# Designing a minibinder against DSS4

A tryptophan, set beside a phenylalanine on a helix, was the most distinctive residue of this site on protein DSS4 from Hanseniaspora. Nearby lay a strand available for backbone pairing and several charged side chains.

Target sequence: MTHVYKCSFEDCFSELITFDTVNNDGKKDITYLNKNFIDKYKLFTHPKGSKETDNVEFLVTASFWEFDNIGVSRSIESLKLEDDTQYTLTFNKAEYLLKAATKYLICGECDKGPLGVIVDVEEINNPENKRQLCLLSAAAVLVN

Starting minibinder, 67 residues: MSVVEEFLKKARENKGKFFIFEIKSKEEYEVLEKFVDKLDSEGKLKEYSFIAKKPGGILRVLFKTLN

Co-folded model of the target and the binder:
Amino acid sequence: MTHVYKCSFEDCFSELITFDTVNNDGKKDITYLNKNFIDKYKLFTHPKGSKETDNVEFLVTASFWEFDNIGVSRSIESLKLEDDTQYTLTFNKAEYLLKAATKYLICGECDKGPLGVIVDVEEINNPENKRQLCLLSAAAVLVN
Amino acid sequence: MSVVEEFLKKARENKGKFFIFEIKSKEEYEVLEKFVDKLDSEGKLKEYSFIAKKPGGILRVLFKTLN
Repeated sequence: MTHVYKCSFEDCFSELITFDTVNNDGKKDITYLNKNFIDKYKLFTHPKGSKETDNVEFLVTASFWEFDNIGVSRSIESLKLEDDTQYTLTFNKAEYLLKAATKYLICGECDKGPLGVIVDVEEINNPENKRQLCLLSAAAVLVN
Repeated sequence: MSVVEEFLKKARENKGKFFIFEIKSKEEYEVLEKFVDKLDSEGKLKEYSFIAKKPGGILRVLFKTLN
């Protein structure tokens, strides 16, 4: 099954990325984060018929290069996560601690957002394993 | 010539305009991201964005000032 993620902004609807759950090379995955994360970083485009939940779905990608069409905002120092705020995510069966959100994802066609964030993460059981991941909020886009 | 030197050369050719610089690899993106973030922190940029647009990437920039 292939899911298509599209910009939700007026008169745009550009295709951002596709996720094929059958033919998955491990560069894309689904994770869930507490809605406090969405609220803190404003990772929703006005709730258009979206139900409020305790957990919100994100498409996780190994890098910005996995997108067909996405923009990355200027670096924003105020996006750093506080140490007492503990968000974890799963990517390819590994567990990661989110250390910082460093940039916003924006639509590559219309430049509107935020649609998600780029995060610095550290693997929980292997903390020397540090990397960046891209998180696209399903609450900020259209998913078909 | 380094990707930063290539970028600056093209920036000077497009003074006062948004210009587009093609990024051919993840490695080039990482180098340019650090450089462009530094320029922005120094107040030299009016706007910039990186765009993934297969088969590669694009850096769009508008300078406030450029020597």

All structures and outcomes here were computed, and none was confirmed by experiment.

At the outset, binder Ile23, Lys26 and Tyr29 surrounded that tryptophan, target Trp65. The binder's second strand paired with the target backbone at Ile70 and Val72, while acidic residues on its second helix formed salt bridges with target Lys103 and Arg74. In each round, a script made substitutions in the working design, meaning the best design up to that point.

## Round 1: A52K

Ala52, on the binder's second strand, touched target Phe64 and paired with the Ile70 backbone. Per the model, binding after A52K rose above that of the starting design, and the variant became the working design.

Lys52 kept both contacts, reached target Trp65 and Phe67, and hydrogen-bonded to the Phe67 backbone. Lysine's long hydrocarbon stem probably suited the aromatic rings while its amine could satisfy a carbonyl, outweighing the hydrogen bonds lost at target Ser75.

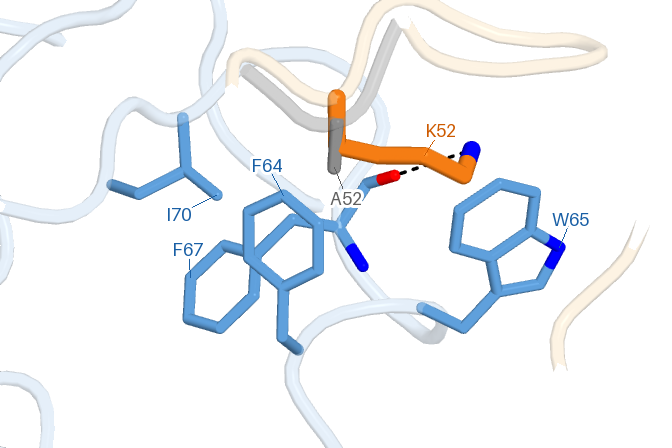
A52K beside target Phe64, Trp65, Phe67 and Ile70, with the old side chain gray, the new one orange and target residues blue. Dashes in these pictures mark polar contacts in a single prediction; only those that persist from model to model count as bonds in the text.

## Round 2: I23V+F50M

Ile23, on the binder's first strand, rested against target Trp65; Phe50, on the second, met Phe64 and the Val72 backbone. Relative to the working design, I23V+F50M made the predicted interaction weaker and was dropped.

Backbone pairing survived, but both contacts with the rings disappeared, and binder Lys52 no longer lay against target Phe67. Packing around the aromatic patch had probably loosened.

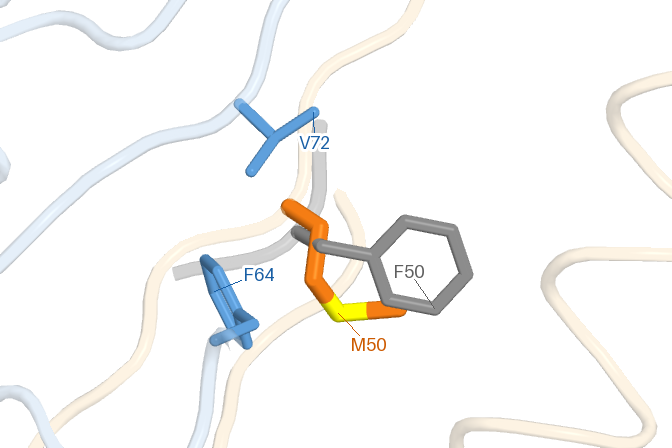
F50M with target Phe64 and Val72.

## Round 3: L45M+K52Q+K53Y

In the binder's loops, Leu45 grazed target Arg74 and Lys53 formed a salt bridge with Glu109; binder Lys52 lay in the aromatic patch. The L45M+K52Q+K53Y variant was predicted to bind far less avidly than the working design and was discarded.

Met45 changed little, and Tyr53 found target Asn69, Gly108 and Glu109. The shorter Gln52 lost target Phe67, a plausible cost, though inseparable from that of the vanished salt bridge.

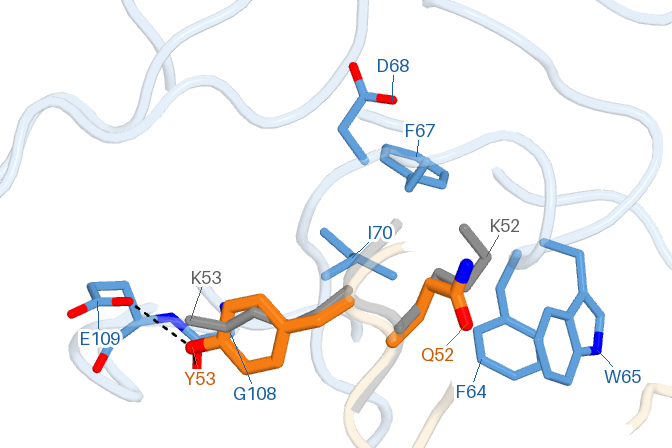
K52Q+K53Y with target Phe64, Trp65, Phe67, Gly108 and Glu109.

## Round 4: F7L+S49I+L62T

Ser49, on the binder's pairing strand, brushed target Val72; binder Phe7 (first helix) and Leu62 (third strand) had no lasting contact. Modelled binding after F7L+S49I+L62T moved upward, and all three joined the working design.

Ile49 settled against target Ile106, although binder Glu47 lost a salt bridge to target Arg74. Isoleucine is hydrophobic and favors strands, which may explain the gain, but it was not tested alone.

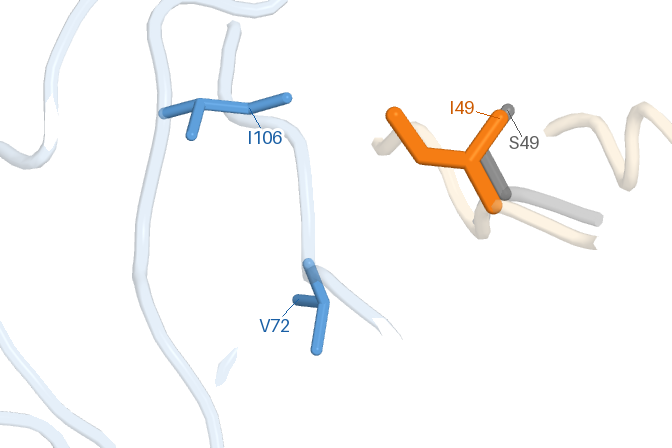
S49I with target Val72 and Ile106.

## Round 5: I23W

Binder Ile23 leaned on target Trp65. Relative to the working design, I23W made the computed interaction weaker, so isoleucine stayed.

Trp23 still met the target tryptophan, and binder Tyr48 gained a hydrogen bond to target Lys103, but binder Lys54 lost its backbone bond to target Asp68. The bulky ring may have disturbed the fit farther along the interface.

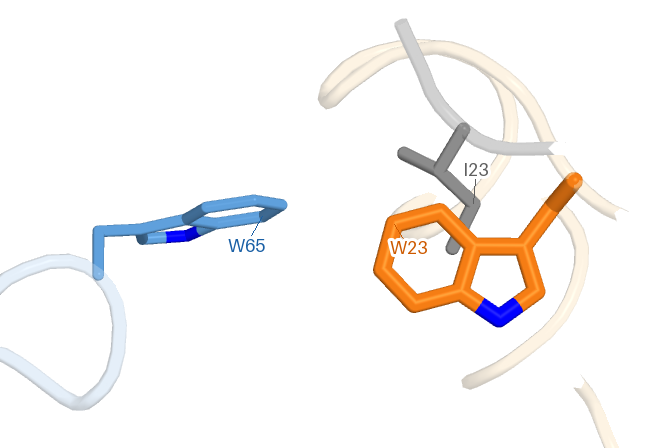
I23W with target Trp65.

## Round 6: K26M+Y29L+F50H

From the binder's second helix, Lys26 touched target Trp65, and Tyr29 both Trp65 and Phe64; binder Phe50 met target Phe64 and Val72. The K26M+Y29L+F50H variant was expected to bind far less avidly than the working design and was set aside.

Met26 lost contact, Leu29 only skimmed target Trp65, and His50 paired with target Ile70 instead of Val72. The binder shifted, gaining other contacts with the rings but losing its salt bridges to target Lys103. Together, the original residues had probably held the strand in register.

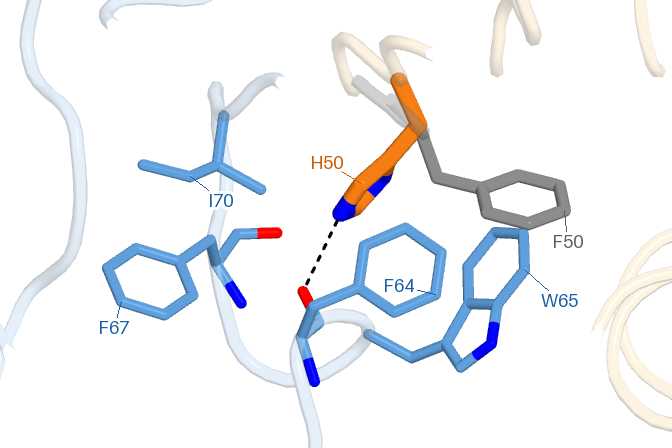
F50H with target Phe64, Trp65, Phe67 and Ile70, the old binder overlaid on the new pose.

## Round 7: E47D

Glu47, early in the binder's second strand, scarcely reached target Arg74. Per the model, binding after E47D moved neither up nor down, and the working design stood.

Asp47 formed a salt bridge with that arginine, and binder Lys53 bonded to the backbone of target Gly108. The cost of taking charged groups out of water may have cancelled the attraction.

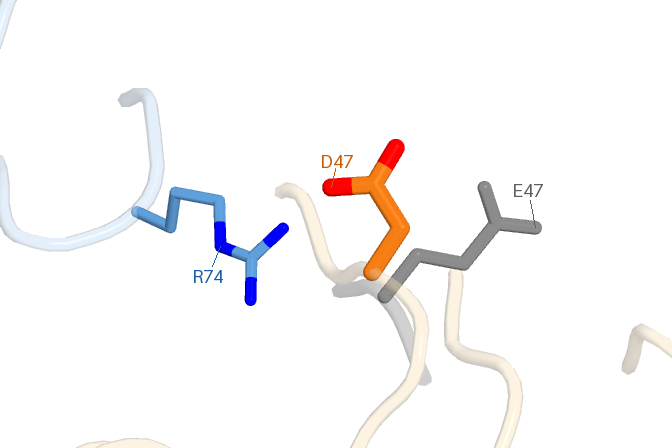
E47D with target Arg74.

## Round 8: I23T+I51M+K54P

Binder Ile23 touched target Trp65, strand residue Ile51 covered target Gly108, and loop residue Lys54 bonded to the backbone of target Asp68. I23T+I51M+K54P made the predicted interaction much weaker than the working design's and was rejected.

Met51 spanned target Gly71 and Gly108, but Thr23 and Pro54 both disengaged. Proline lacks an amide hydrogen and restricts loop shape, while threonine offers little hydrophobic surface; either could have contributed.

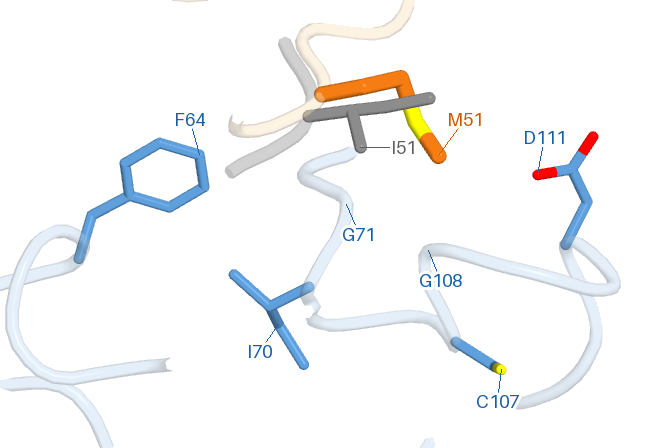
I51M with target Ile70, Gly71, Cys107 and Gly108.

## Round 9: I51G+K52I

Binder Ile51 sat over target Gly108, and Lys52 reached across the target's rings to Phe67. The I51G+K52I variant was predicted to bind less avidly than the working design and was not kept.

Gly51 made only glancing contacts. Ile52 retained target Phe64 and Trp65 but lost Phe67, having no side-chain donor for its backbone. That loss and a more flexible strand were both plausible causes.

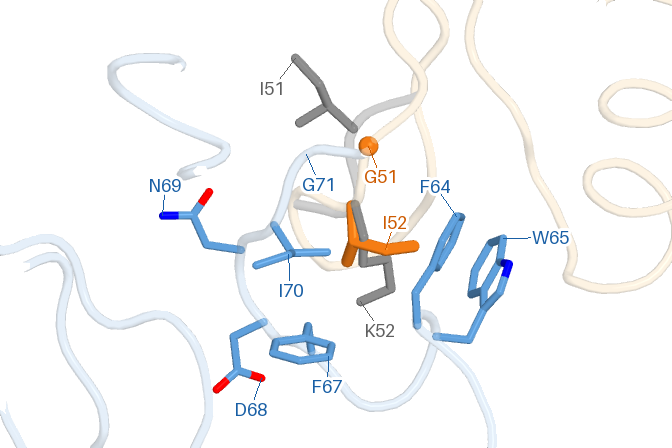
I51G+K52I with target Phe64, Trp65, Phe67, Ile70 and Gly71.

## Round 10: K46D+K54H

At opposite ends of the binder's pairing strand, Lys46 and Lys54 used their backbones to bond to target Arg74 and Asp68, respectively. Computed binding after K46D+K54H stayed level, leaving the working design unchanged.

Asp46 and His54 preserved those contacts. Because the bonds came from the main chain, even a charge reversal apparently mattered little.

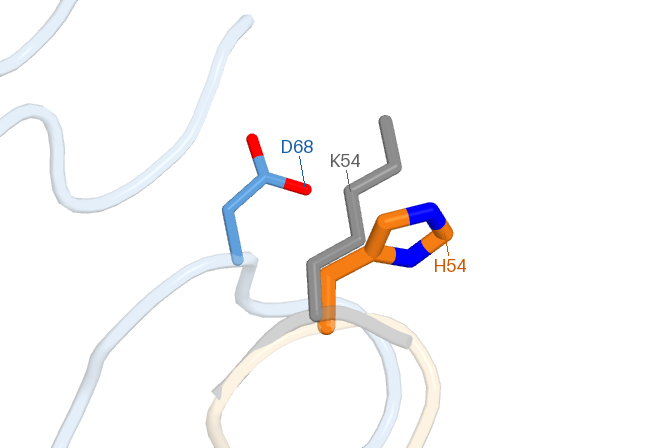
K54H with target Asp68.

## Round 11: S25M

Ser25, in a binder loop, lay at the fringe of target Trp65. Relative to the working design, S25M made the modelled interaction neither stronger nor weaker, so serine stayed.

Met25 also merely brushed the ring. Its extra hydrophobic surface presumably had nowhere to be buried.

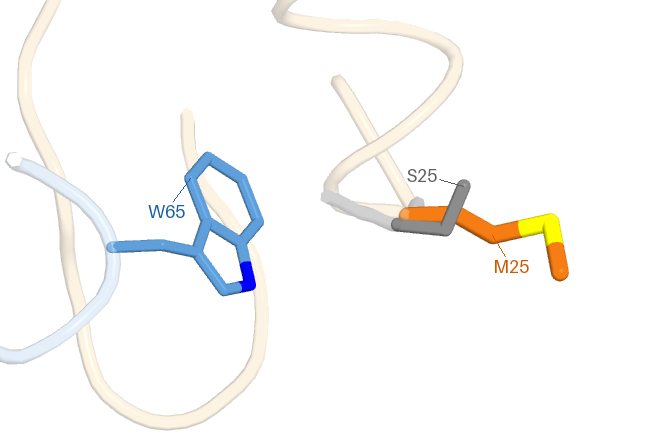
S25M with target Trp65.

## Round 12: E47D+P55I

Binder Glu47 grazed target Arg74, and Pro55, in a binder loop, grazed target Trp65. The E47D+P55I variant was expected to bind more avidly than the working design and replaced it.

Asp47 again formed its salt bridge, Ile55 made no lasting contact, and binder Lys54 lost its packing against target Asp68. Since E47D alone had been neutral, the gain seemed to require P55I, by itself or in combination. The contacts did not explain why.

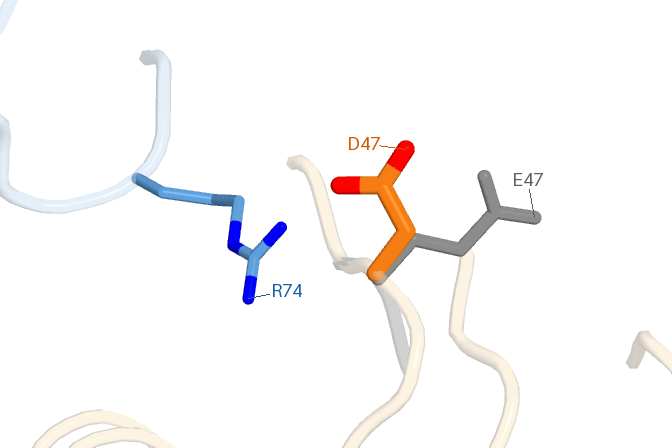
E47D with target Arg74.

## Round 13: Y29F+E33A+F50L

Binder Tyr29 and Phe50 lined the aromatic patch, and Glu33, on the binder's second helix, paired with target Lys103. Per the model, binding after Y29F+E33A+F50L fell below that of the working design, which was retained.

Phe29 kept its ring contacts, but Ala33 lost the salt bridge and Leu50 lost target Phe64. Binder Ile23 and Lys52 also gave up some packing. New polar contacts elsewhere apparently could not compensate.

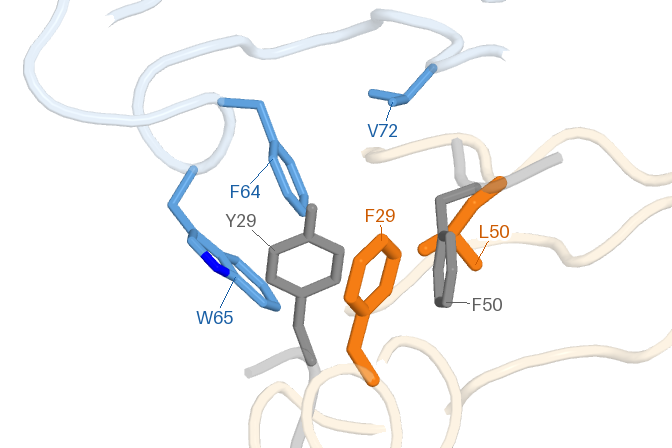
Y29F+F50L with target Phe64, Trp65 and Val72.

## Round 14: I23M+L45F

Binder Ile23 met target Trp65, while Leu45 hardly reached target Arg74. I23M+L45F left the predicted interaction about as strong as the working design's and was not adopted.

Met23 maintained the tryptophan contact, and Phe45 stayed peripheral. Binder Ile49 gained target Gly71 as Phe50 lost target Phe64, perhaps an even trade.

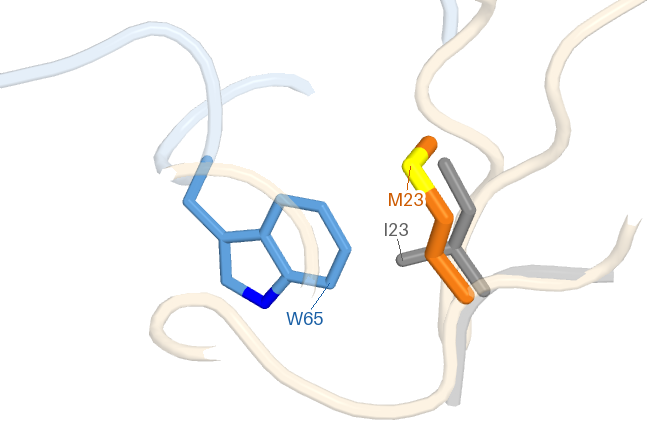
I23M with target Trp65.

## Round 15: I23V

Binder Ile23 still rested on target Trp65. The I23V variant was predicted to bind about as well as the working design, which stayed in place.

Val23 reached the ring this time, and binder Lys52 and Lys53 gained hydrogen bonds to target Asn69. A smaller aliphatic group seemed sufficient. This cast suspicion on F50M in round 2, although the surrounding sequence had since changed.

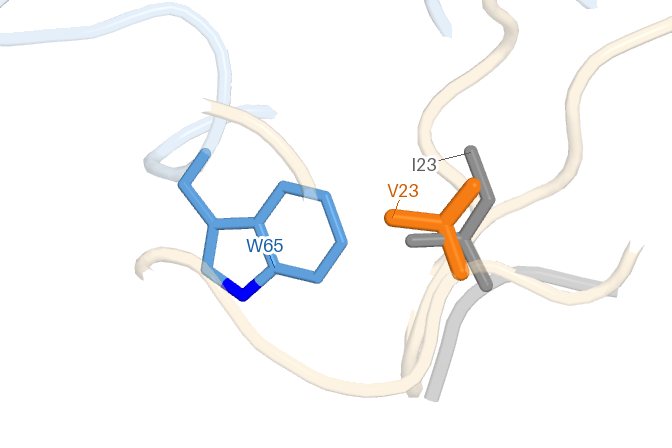
I23V with target Trp65.

## Round 16: Y48H+K52Y+K53R

On the binder's pairing strand, Tyr48 lay along target Arg74 and Lys52 occupied the aromatic patch; neighboring Lys53 skimmed target Phe67 and Asp68. Modelled binding after Y48H+K52Y+K53R dropped far below that of the working design, and the variant was discarded.

The binder could not be placed reliably, so its new contacts were unknown. Tyrosine may have fitted poorly where the slender lysine had been, but no substitution was isolated.

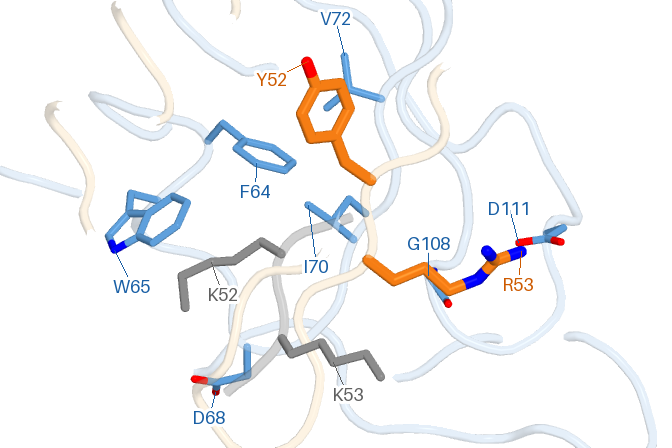
K52Y+K53R overlaid on the earlier design's pose, with target Phe64, Trp65, Asp68 and Ile70.

## Round 17: D37E+I51V+K52I

Asp37, on the binder's second helix, formed a salt bridge with target Lys103; binder Ile51 and Lys52 met target Gly108 and the aromatic patch. Relative to the working design, D37E+I51V+K52I made the computed interaction far weaker and was dropped.

The arrangement was too uncertain for contacts to explain the result. Every variant that replaced Lys52 had fared worse, which suggested its importance, though each carried other substitutions.

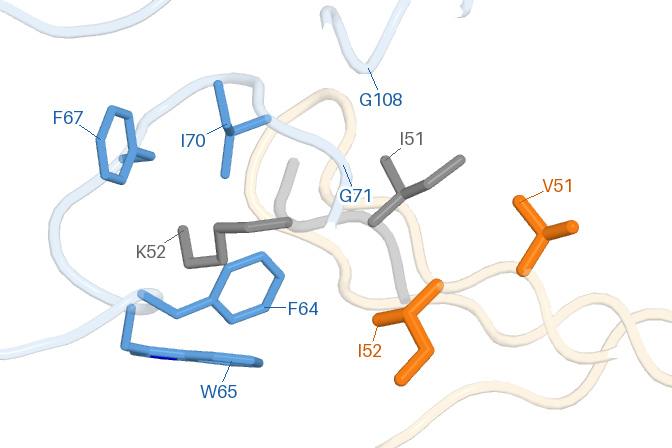
I51V+K52I overlaid on the earlier design's pose, with target Phe64, Trp65, Phe67 and Gly108.

## Round 18: I23V+K26E

Binder Ile23 and Lys26 both flanked target Trp65. The I23V+K26E variant was expected to bind about as well as the working design and was not carried forward.

Both new residues touched the ring, and Glu26 added a hydrogen bond to target Ser63. The contact probably relied on the methylene stem that lysine and glutamate share more than on charge.

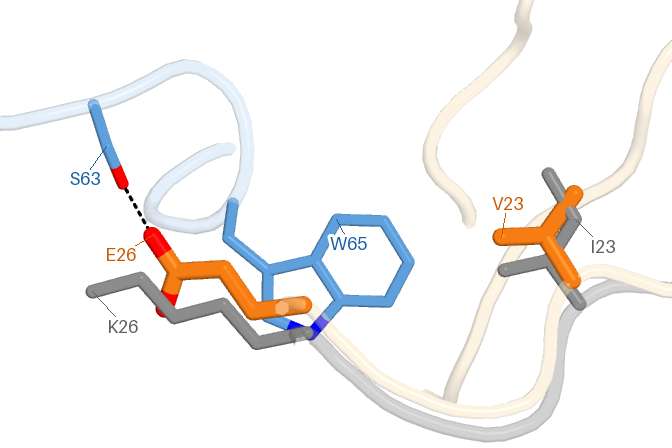
I23V+K26E with target Ser63 and Trp65.

## What this target wanted from a binder

The best design emerged in round 12, carried F7L+E47D+S49I+A52K+P55I+L62T, and was predicted to bind far better than the start, with a confidently modelled interface.

Final sequence: MSVVEELLKKARENKGKFFIFEIKSKEEYEVLEKFVDKLDSEGKLKDYIFIKKKIGGILRVTFKTLN

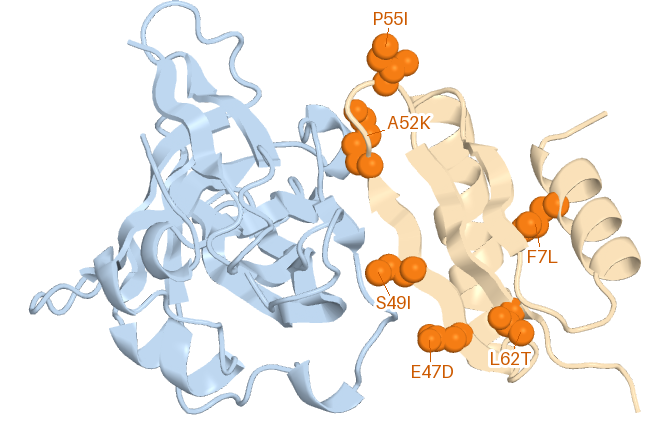
The final complex, with the target pale blue, the binder pale orange and side chains that differed from the start as orange spheres.

The predictions favored a binder strand paired with target Ile70 and Val72, carrying a long side chain with a hydrogen-bond donor at position 52. Lysine there spanned target Phe64, Trp65 and Phe67 and gave the only gain traced to a lone substitution. Beside it, the favored designs had isoleucines at 49 and 51 against target Ile106 and Gly108, and phenylalanine at 50.

Around target Trp65, they had a medium-sized hydrophobic residue at binder position 23, lysine or glutamate at 26, and an aromatic ring at 29. Acidic binder residues at 33 and 37 faced target Lys103, those at 40 and 47 faced target Arg74, and binder Arg60 met target Asp111, although an added salt bridge did not by itself improve predicted binding. Binder positions 25 and 46 tolerated the changes tried.

The predictions disfavored tryptophan at binder position 23. On the less direct evidence of combined substitutions, they also argued against replacing binder Lys52 or Phe50, removing the charge at 33, and placing threonine at 23, glycine at 51 or proline at 54.